# Shaping a nanobody against an OmpH family protein

The target, an OmpH family outer membrane protein from Saprospiraceae: MKNFNIPFVLVCMLLMTYACKEAGSSAAQPAAEGTGIKIAYVNGDSILTNYKEFKKESEAMEIKQRKAEEQLQSKGAALEKEIMAYQQKAQTGTMTGKEMEAREKYLSTRQEAIMAERDKMAQEIMSETAQINKRLQAVMQEKLNEIKKQEGYDFILSYIEGGQVLVANEKYDITEKVLKALNEGDAPSTTTDTTAKK

The starting nanobody: QVQLVESGGGLVQAGGSLRLSCAASGRTFSNYWMGWFRQAPGKERDIVAAISRSGGLTYYADSVKGRFTISRDNAKNTVYLQMNSLKPEDTAVYYCNAWTLLSGPGSGGGSWGQGTQVTVSS

The site is largely helical. One stretch of the target, from F54 to L72, mixes hydrophobic side chains with glutamates; another, from R118 to N133, presents A122, I125, M126 and I132 among polar neighbours.

Every structure and outcome here is a model's prediction, not an experimental finding. Numbering runs sequentially along each chain, without an antibody scheme. Mutations are always in the binder and are made on the template, the best design so far.

## Design 1

How does W33Y + S103G affect recognition of the target?

Result: Predicted recognition suffers greatly.

In the template, W33 of CDR1 hydrogen-bonds to target Q65 and rests against A122, I125 and M126, while the backbone of CDR3's S103 bonds to target N133. The variant cannot be placed reliably. Losing the broad indole ring is a plausible cause, but the pair leaves blame unassigned.

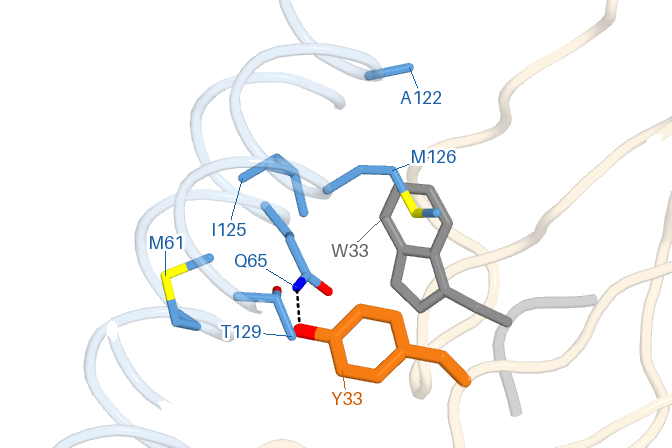
W33Y near target Q65, A122, I125 and M126, with the old side chain gray, the new one orange and target residues blue. These views use one predicted model apiece and draw its polar contacts as dashes; a bond that most other predictions lack is treated as absent in the text.

## Design 2

Does Y59R + S103Q tend to improve or spoil binding?

Result: It tends to improve predicted binding, and this becomes the template.

In CDR2, R59 keeps tyrosine's contact with target Q123 and exchanges M126 for A122. Binder Q103 gives up the backbone bond to target N133, now only grazing it. Elsewhere, binder G56 gains a backbone bond to target R118, and binder L101 reaches target I125. Either mutation could be responsible.

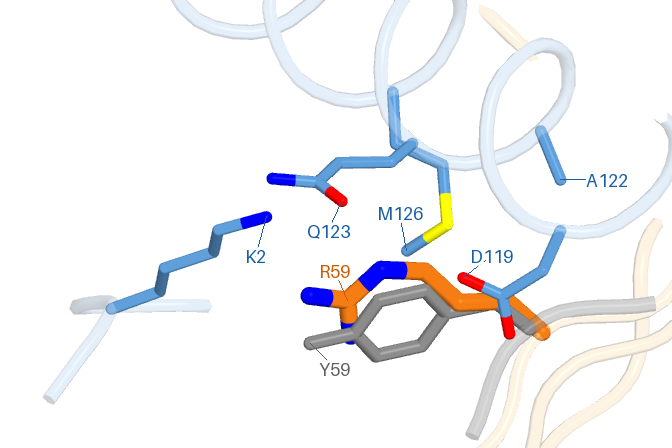
Y59R beside target D119, A122, Q123 and M126.

## Design 3

Is binding gained or reduced with L101V?

Result: Reduced, in the prediction.

L101 of CDR3 lies against target M61, E62, Q65, I125 and T129. Valine merely brushes M61, Q65 and T129, apparently too short to bridge the two helical stretches.

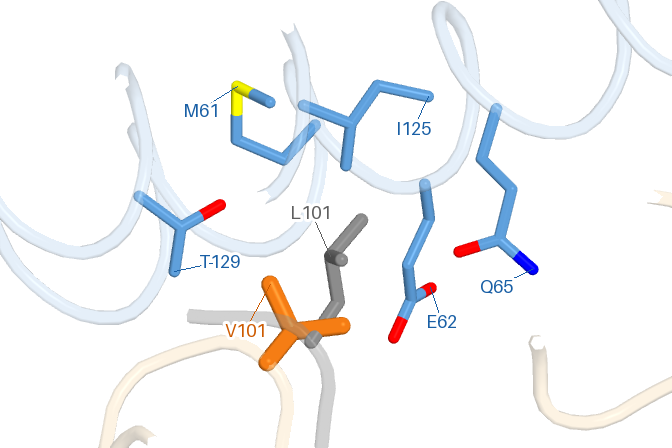
L101V among target M61, E62, Q65, I125 and T129.

## Design 4

What consequence does S52D + L101F have for binding?

Result: Modelled binding becomes much weaker.

S52 of CDR2 hydrogen-bonds to target E69; aspartate instead sets one negative charge beside another. Binder F101 reaches target E57 and S58, which its neighbour L102 loses. Repulsion and crowding may both contribute.

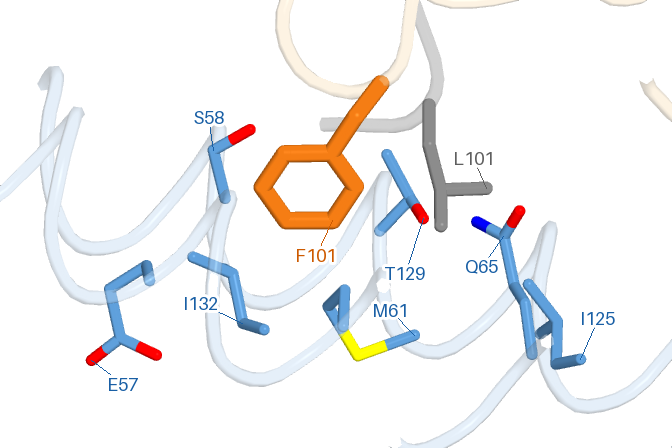
L101F among target E57, S58, M61, T129 and I132.

## Design 5

Is Q103E better, worse or a tie?

Result: Far worse, as computed.

The template's Q103 only skims target L48, F54 and N133, yet glutamate leaves no dependable binding arrangement. Those light contacts explain little; since size hardly changes, the added charge is the likely trouble.

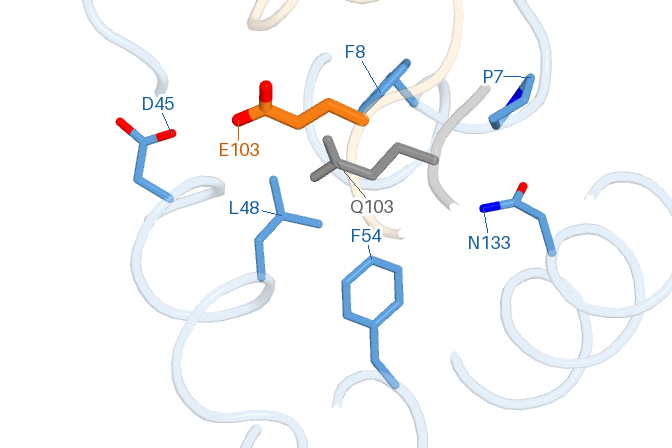
Q103E laid onto the template's pose, near target D45, L48, F54 and N133.

## Design 6

What does L102M do to recognition?

Result: Predicted recognition improves, and M102 joins the template.

L102 of CDR3 sits against target F54, E57, S58, T129 and I132. Methionine keeps these and adds M61, suggesting that a flexible, unbranched chain fits this partly hydrophobic surface better. The gain comes despite some lost packing at binder R59 and L101.

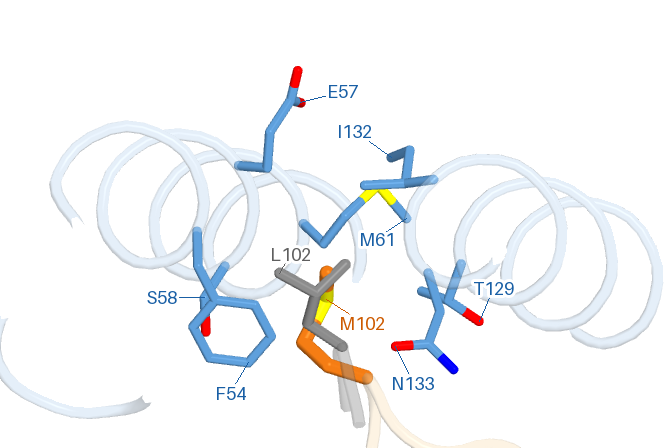
L102M among target F54, S58, M61 and I132.

## Design 7

Would S54Y tend to help or spoil binding?

Result: It tends to spoil it, by prediction.

S54 of CDR2 hydrogen-bonds to target E69. Tyrosine carries its hydroxyl much farther out and scarcely meets that glutamate, which may account for the loss on this template.

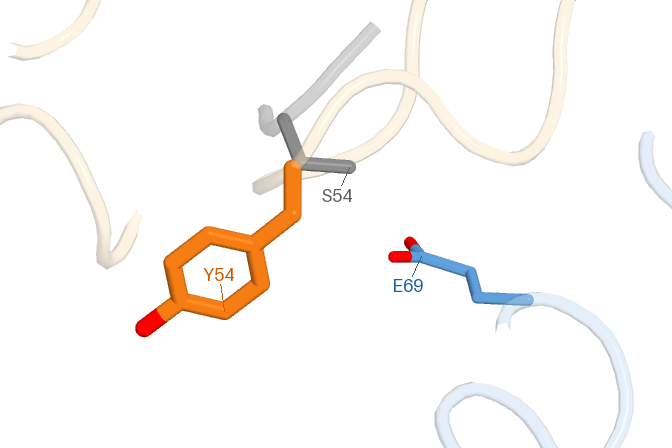
S54Y beside target E69.

## Design 8

Do we gain or lose binding with T58E + L101S?

Result: We are predicted to lose some.

In CDR2, E58 preserves threonine's contact with target R118 and its backbone bond to D119. Binder S101 loses target M61 and E62 and only grazes Q65 and T129. That echoes L101V, although the new charge at 58 could also matter.

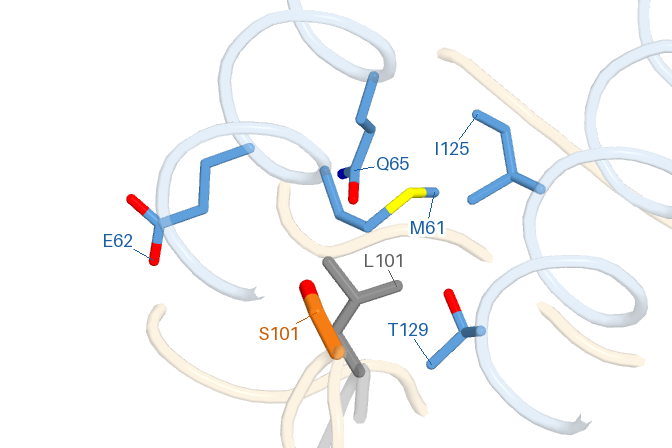
L101S among target M61, E62, Q65 and T129.

## Design 9

What follows for binding from R53Q + T58A?

Result: Computed binding becomes stronger, and both mutations enter the template.

Position 53 of CDR2 trades a salt bridge with target E62 for a hydrogen bond to Q65. Binder A58 loses packing against target R118 but keeps the bond to D119, which needs only backbone atoms. The nanobody shifts, and its R59 gains target A122 and M126. Better seating may be the benefit, with neither mutation isolated.

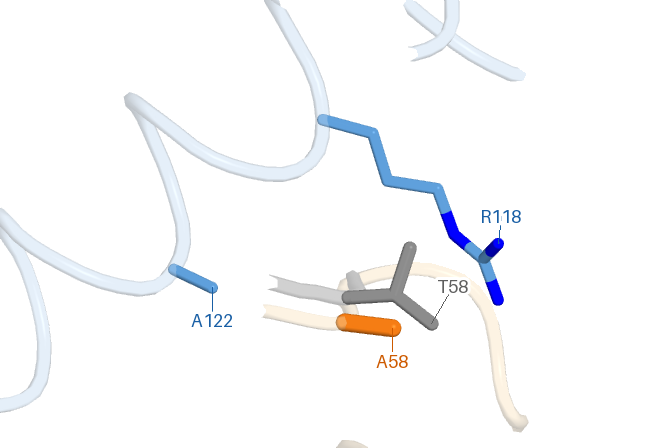
T58A near target R118 and A122.

## Design 10

How would you rate P105A: better, worse or tie?

Result: A predicted tie, so the template keeps proline.

P105 of CDR3 leans on target M126, which alanine hardly reaches. This contact seems to contribute little.

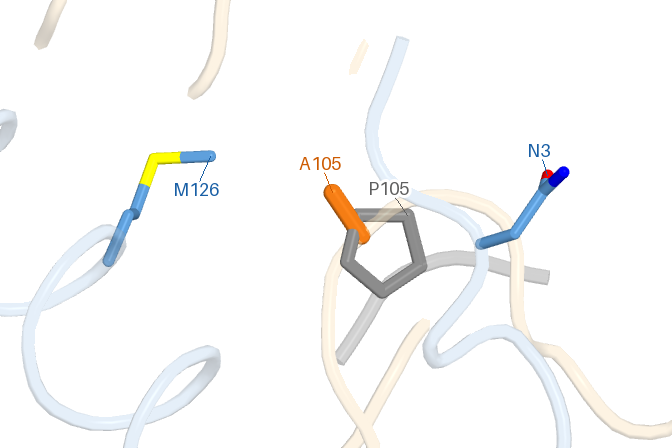
P105A near target N3 and M126.

## Design 11

How does recognition respond to M102T + S107V?

Result: Modelled recognition suffers.

Binder T102 retains target F54, S58 and the backbone bond to N133, but loses E57, M61, T129 and I132. Position 107 of CDR3 lets go of target P7, the pose moves, and binder L101 loses target T129. Threonine's short reach is a likely cause, though not separated from S107V.

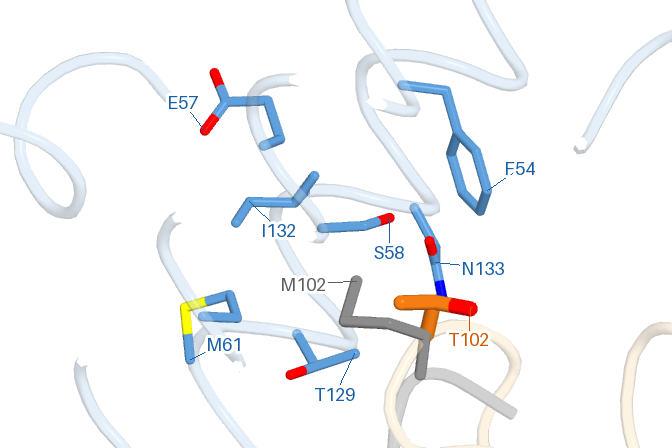
M102T among target F54, S58, M61 and I132.

## Design 12

On the present template, does S54Y tend to improve or spoil binding?

Result: It seems to do neither in the prediction, and serine stays.

The hydrogen bond to target E69 disappears again, and tyrosine finds no lasting partner. Unlike in design 7, there is no clear cost, so the bond's value may depend on how the nanobody sits.

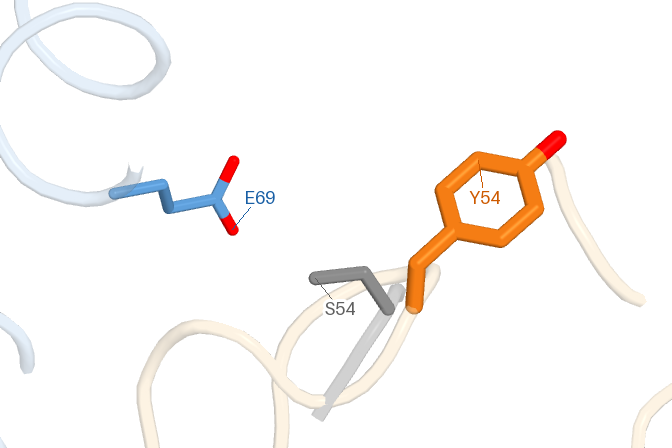
S54Y and target E69.

## Design 13

Is binding gained or reduced with W33S + M102S?

Result: Sharply reduced, as modelled.

Binder S33 keeps none of tryptophan's contacts, and S102 retains only target F54. The backbone bond between binder A58 and target D119 also goes. Two serines probably leave too much hydrophobic surface uncovered.

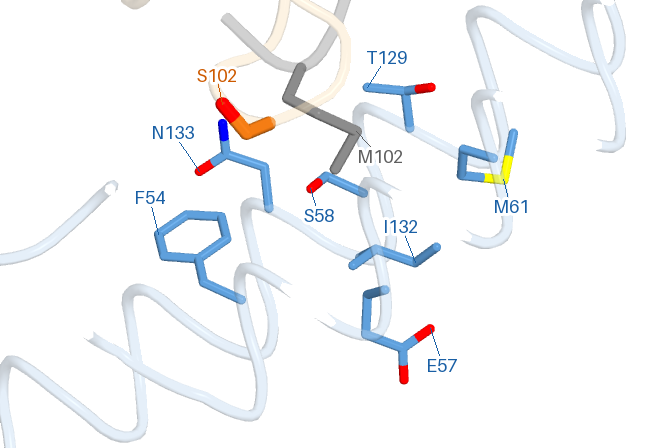
M102S among target F54, M61, T129 and I132.

## Design 14

What consequence does W33Q have?

Result: Predicted binding becomes far weaker.

No trustworthy pose emerges. Glutamine could in principle hydrogen-bond to target Q65, but cannot cover A122, I125 and M126 as an indole does. This single mutation shows that binder W33 matters in its own right.

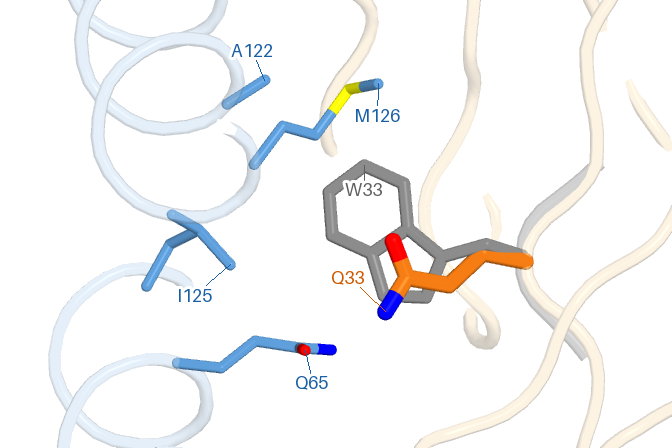
W33Q laid onto the template's pose, near target Q65, A122, I125 and M126.

## Design 15

Which label fits A50H + L57R: better, worse or tie?

Result: Much worse, by prediction.

In the template's CDR2, A50 touches target M126, while binder L57 lies against target E69 and A122. The variant finds no convincing placement. Larger, more polar side chains may not fit here, but their separate effects are unknown.

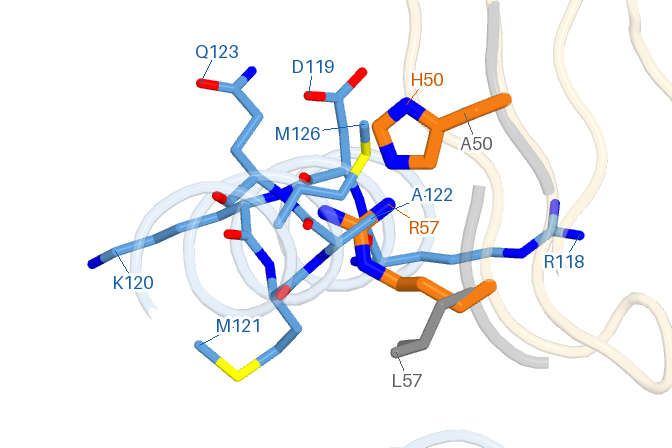
A50H + L57R laid onto the template's pose, near target R118, D119, A122 and M126.

## Design 16

What effect does Q103S + S107G have on recognition?

Result: Predicted recognition looks essentially the same, and the template stands.

Binder Q103 by now rests on target P7 and V9; serine exchanges these for a backbone bond to N133. Binder G107 loses target P7. Either these contacts matter little or the regained bond compensates.

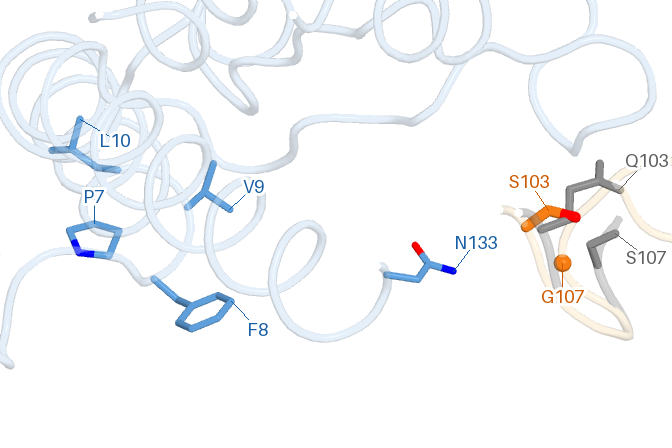
Q103S + S107G near target P7, V9 and N133.

## Design 17

Is A58M + G109R likely to improve or spoil binding?

Result: It is expected to spoil it badly.

In the template, A58 bonds backbone to backbone with target D119, and G109 of CDR3 just brushes target V9. The variant cannot be positioned with confidence. Added bulk at either position, or the new charge, could be responsible.

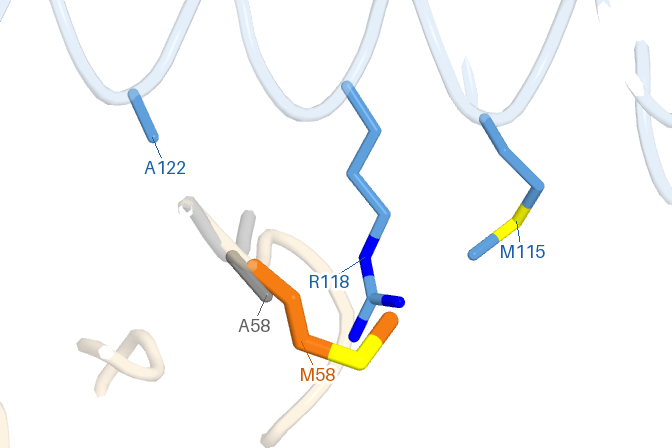
A58M laid onto the template's pose, near target M115, R118 and A122.

## What this target wants

The best overall is design 9, carrying R53Q + T58A + Y59R + L102M + S103Q: QVQLVESGGGLVQAGGSLRLSCAASGRTFSNYWMGWFRQAPGKERDIVAAISQSGGLARYADSVKGRFTISRDNAKNTVYLQMNSLKPEDTAVYYCNAWTLMQGPGSGGGSWGQGTQVTVSS

It is predicted to bind far better than the starting nanobody, with a confidently modelled interface.

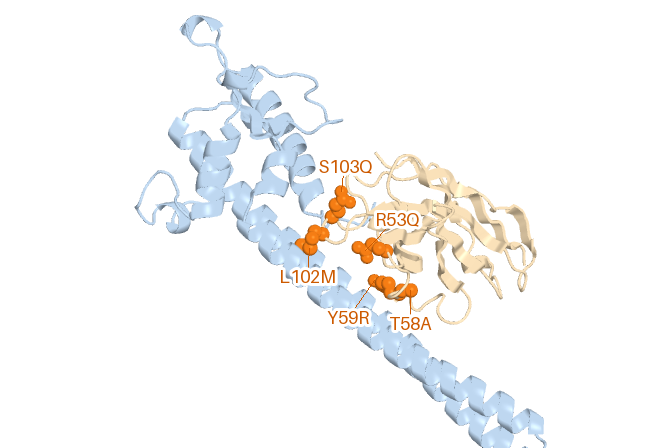
The final complex, with the target pale blue, the binder pale orange and side chains that differ from the start as orange spheres.

The predictions favor three hydrophobic anchors in the binder: tryptophan at 33 against target Q65, A122, I125 and M126; leucine at 101 across target M61 and T129; and methionine at 102 reaching target F54, M61 and I132.

Around these, the favored CDR2 offers neutral hydrogen-bonding side chains, S52 to target E69 and Q53 to target Q65. It also has a small residue at 58, whose backbone meets target D119, and arginine at 59, although all these choices were tested only in pairs. Binder positions 105 and 107 look more forgiving, as does 54 on the final template.

The predictions argue against shrinking the anchors or placing glutamate at 103. Less certainly, because the mutations came together, they also discourage an acid at 52 and bulky or charged replacements at 50, 57, 58 and 109.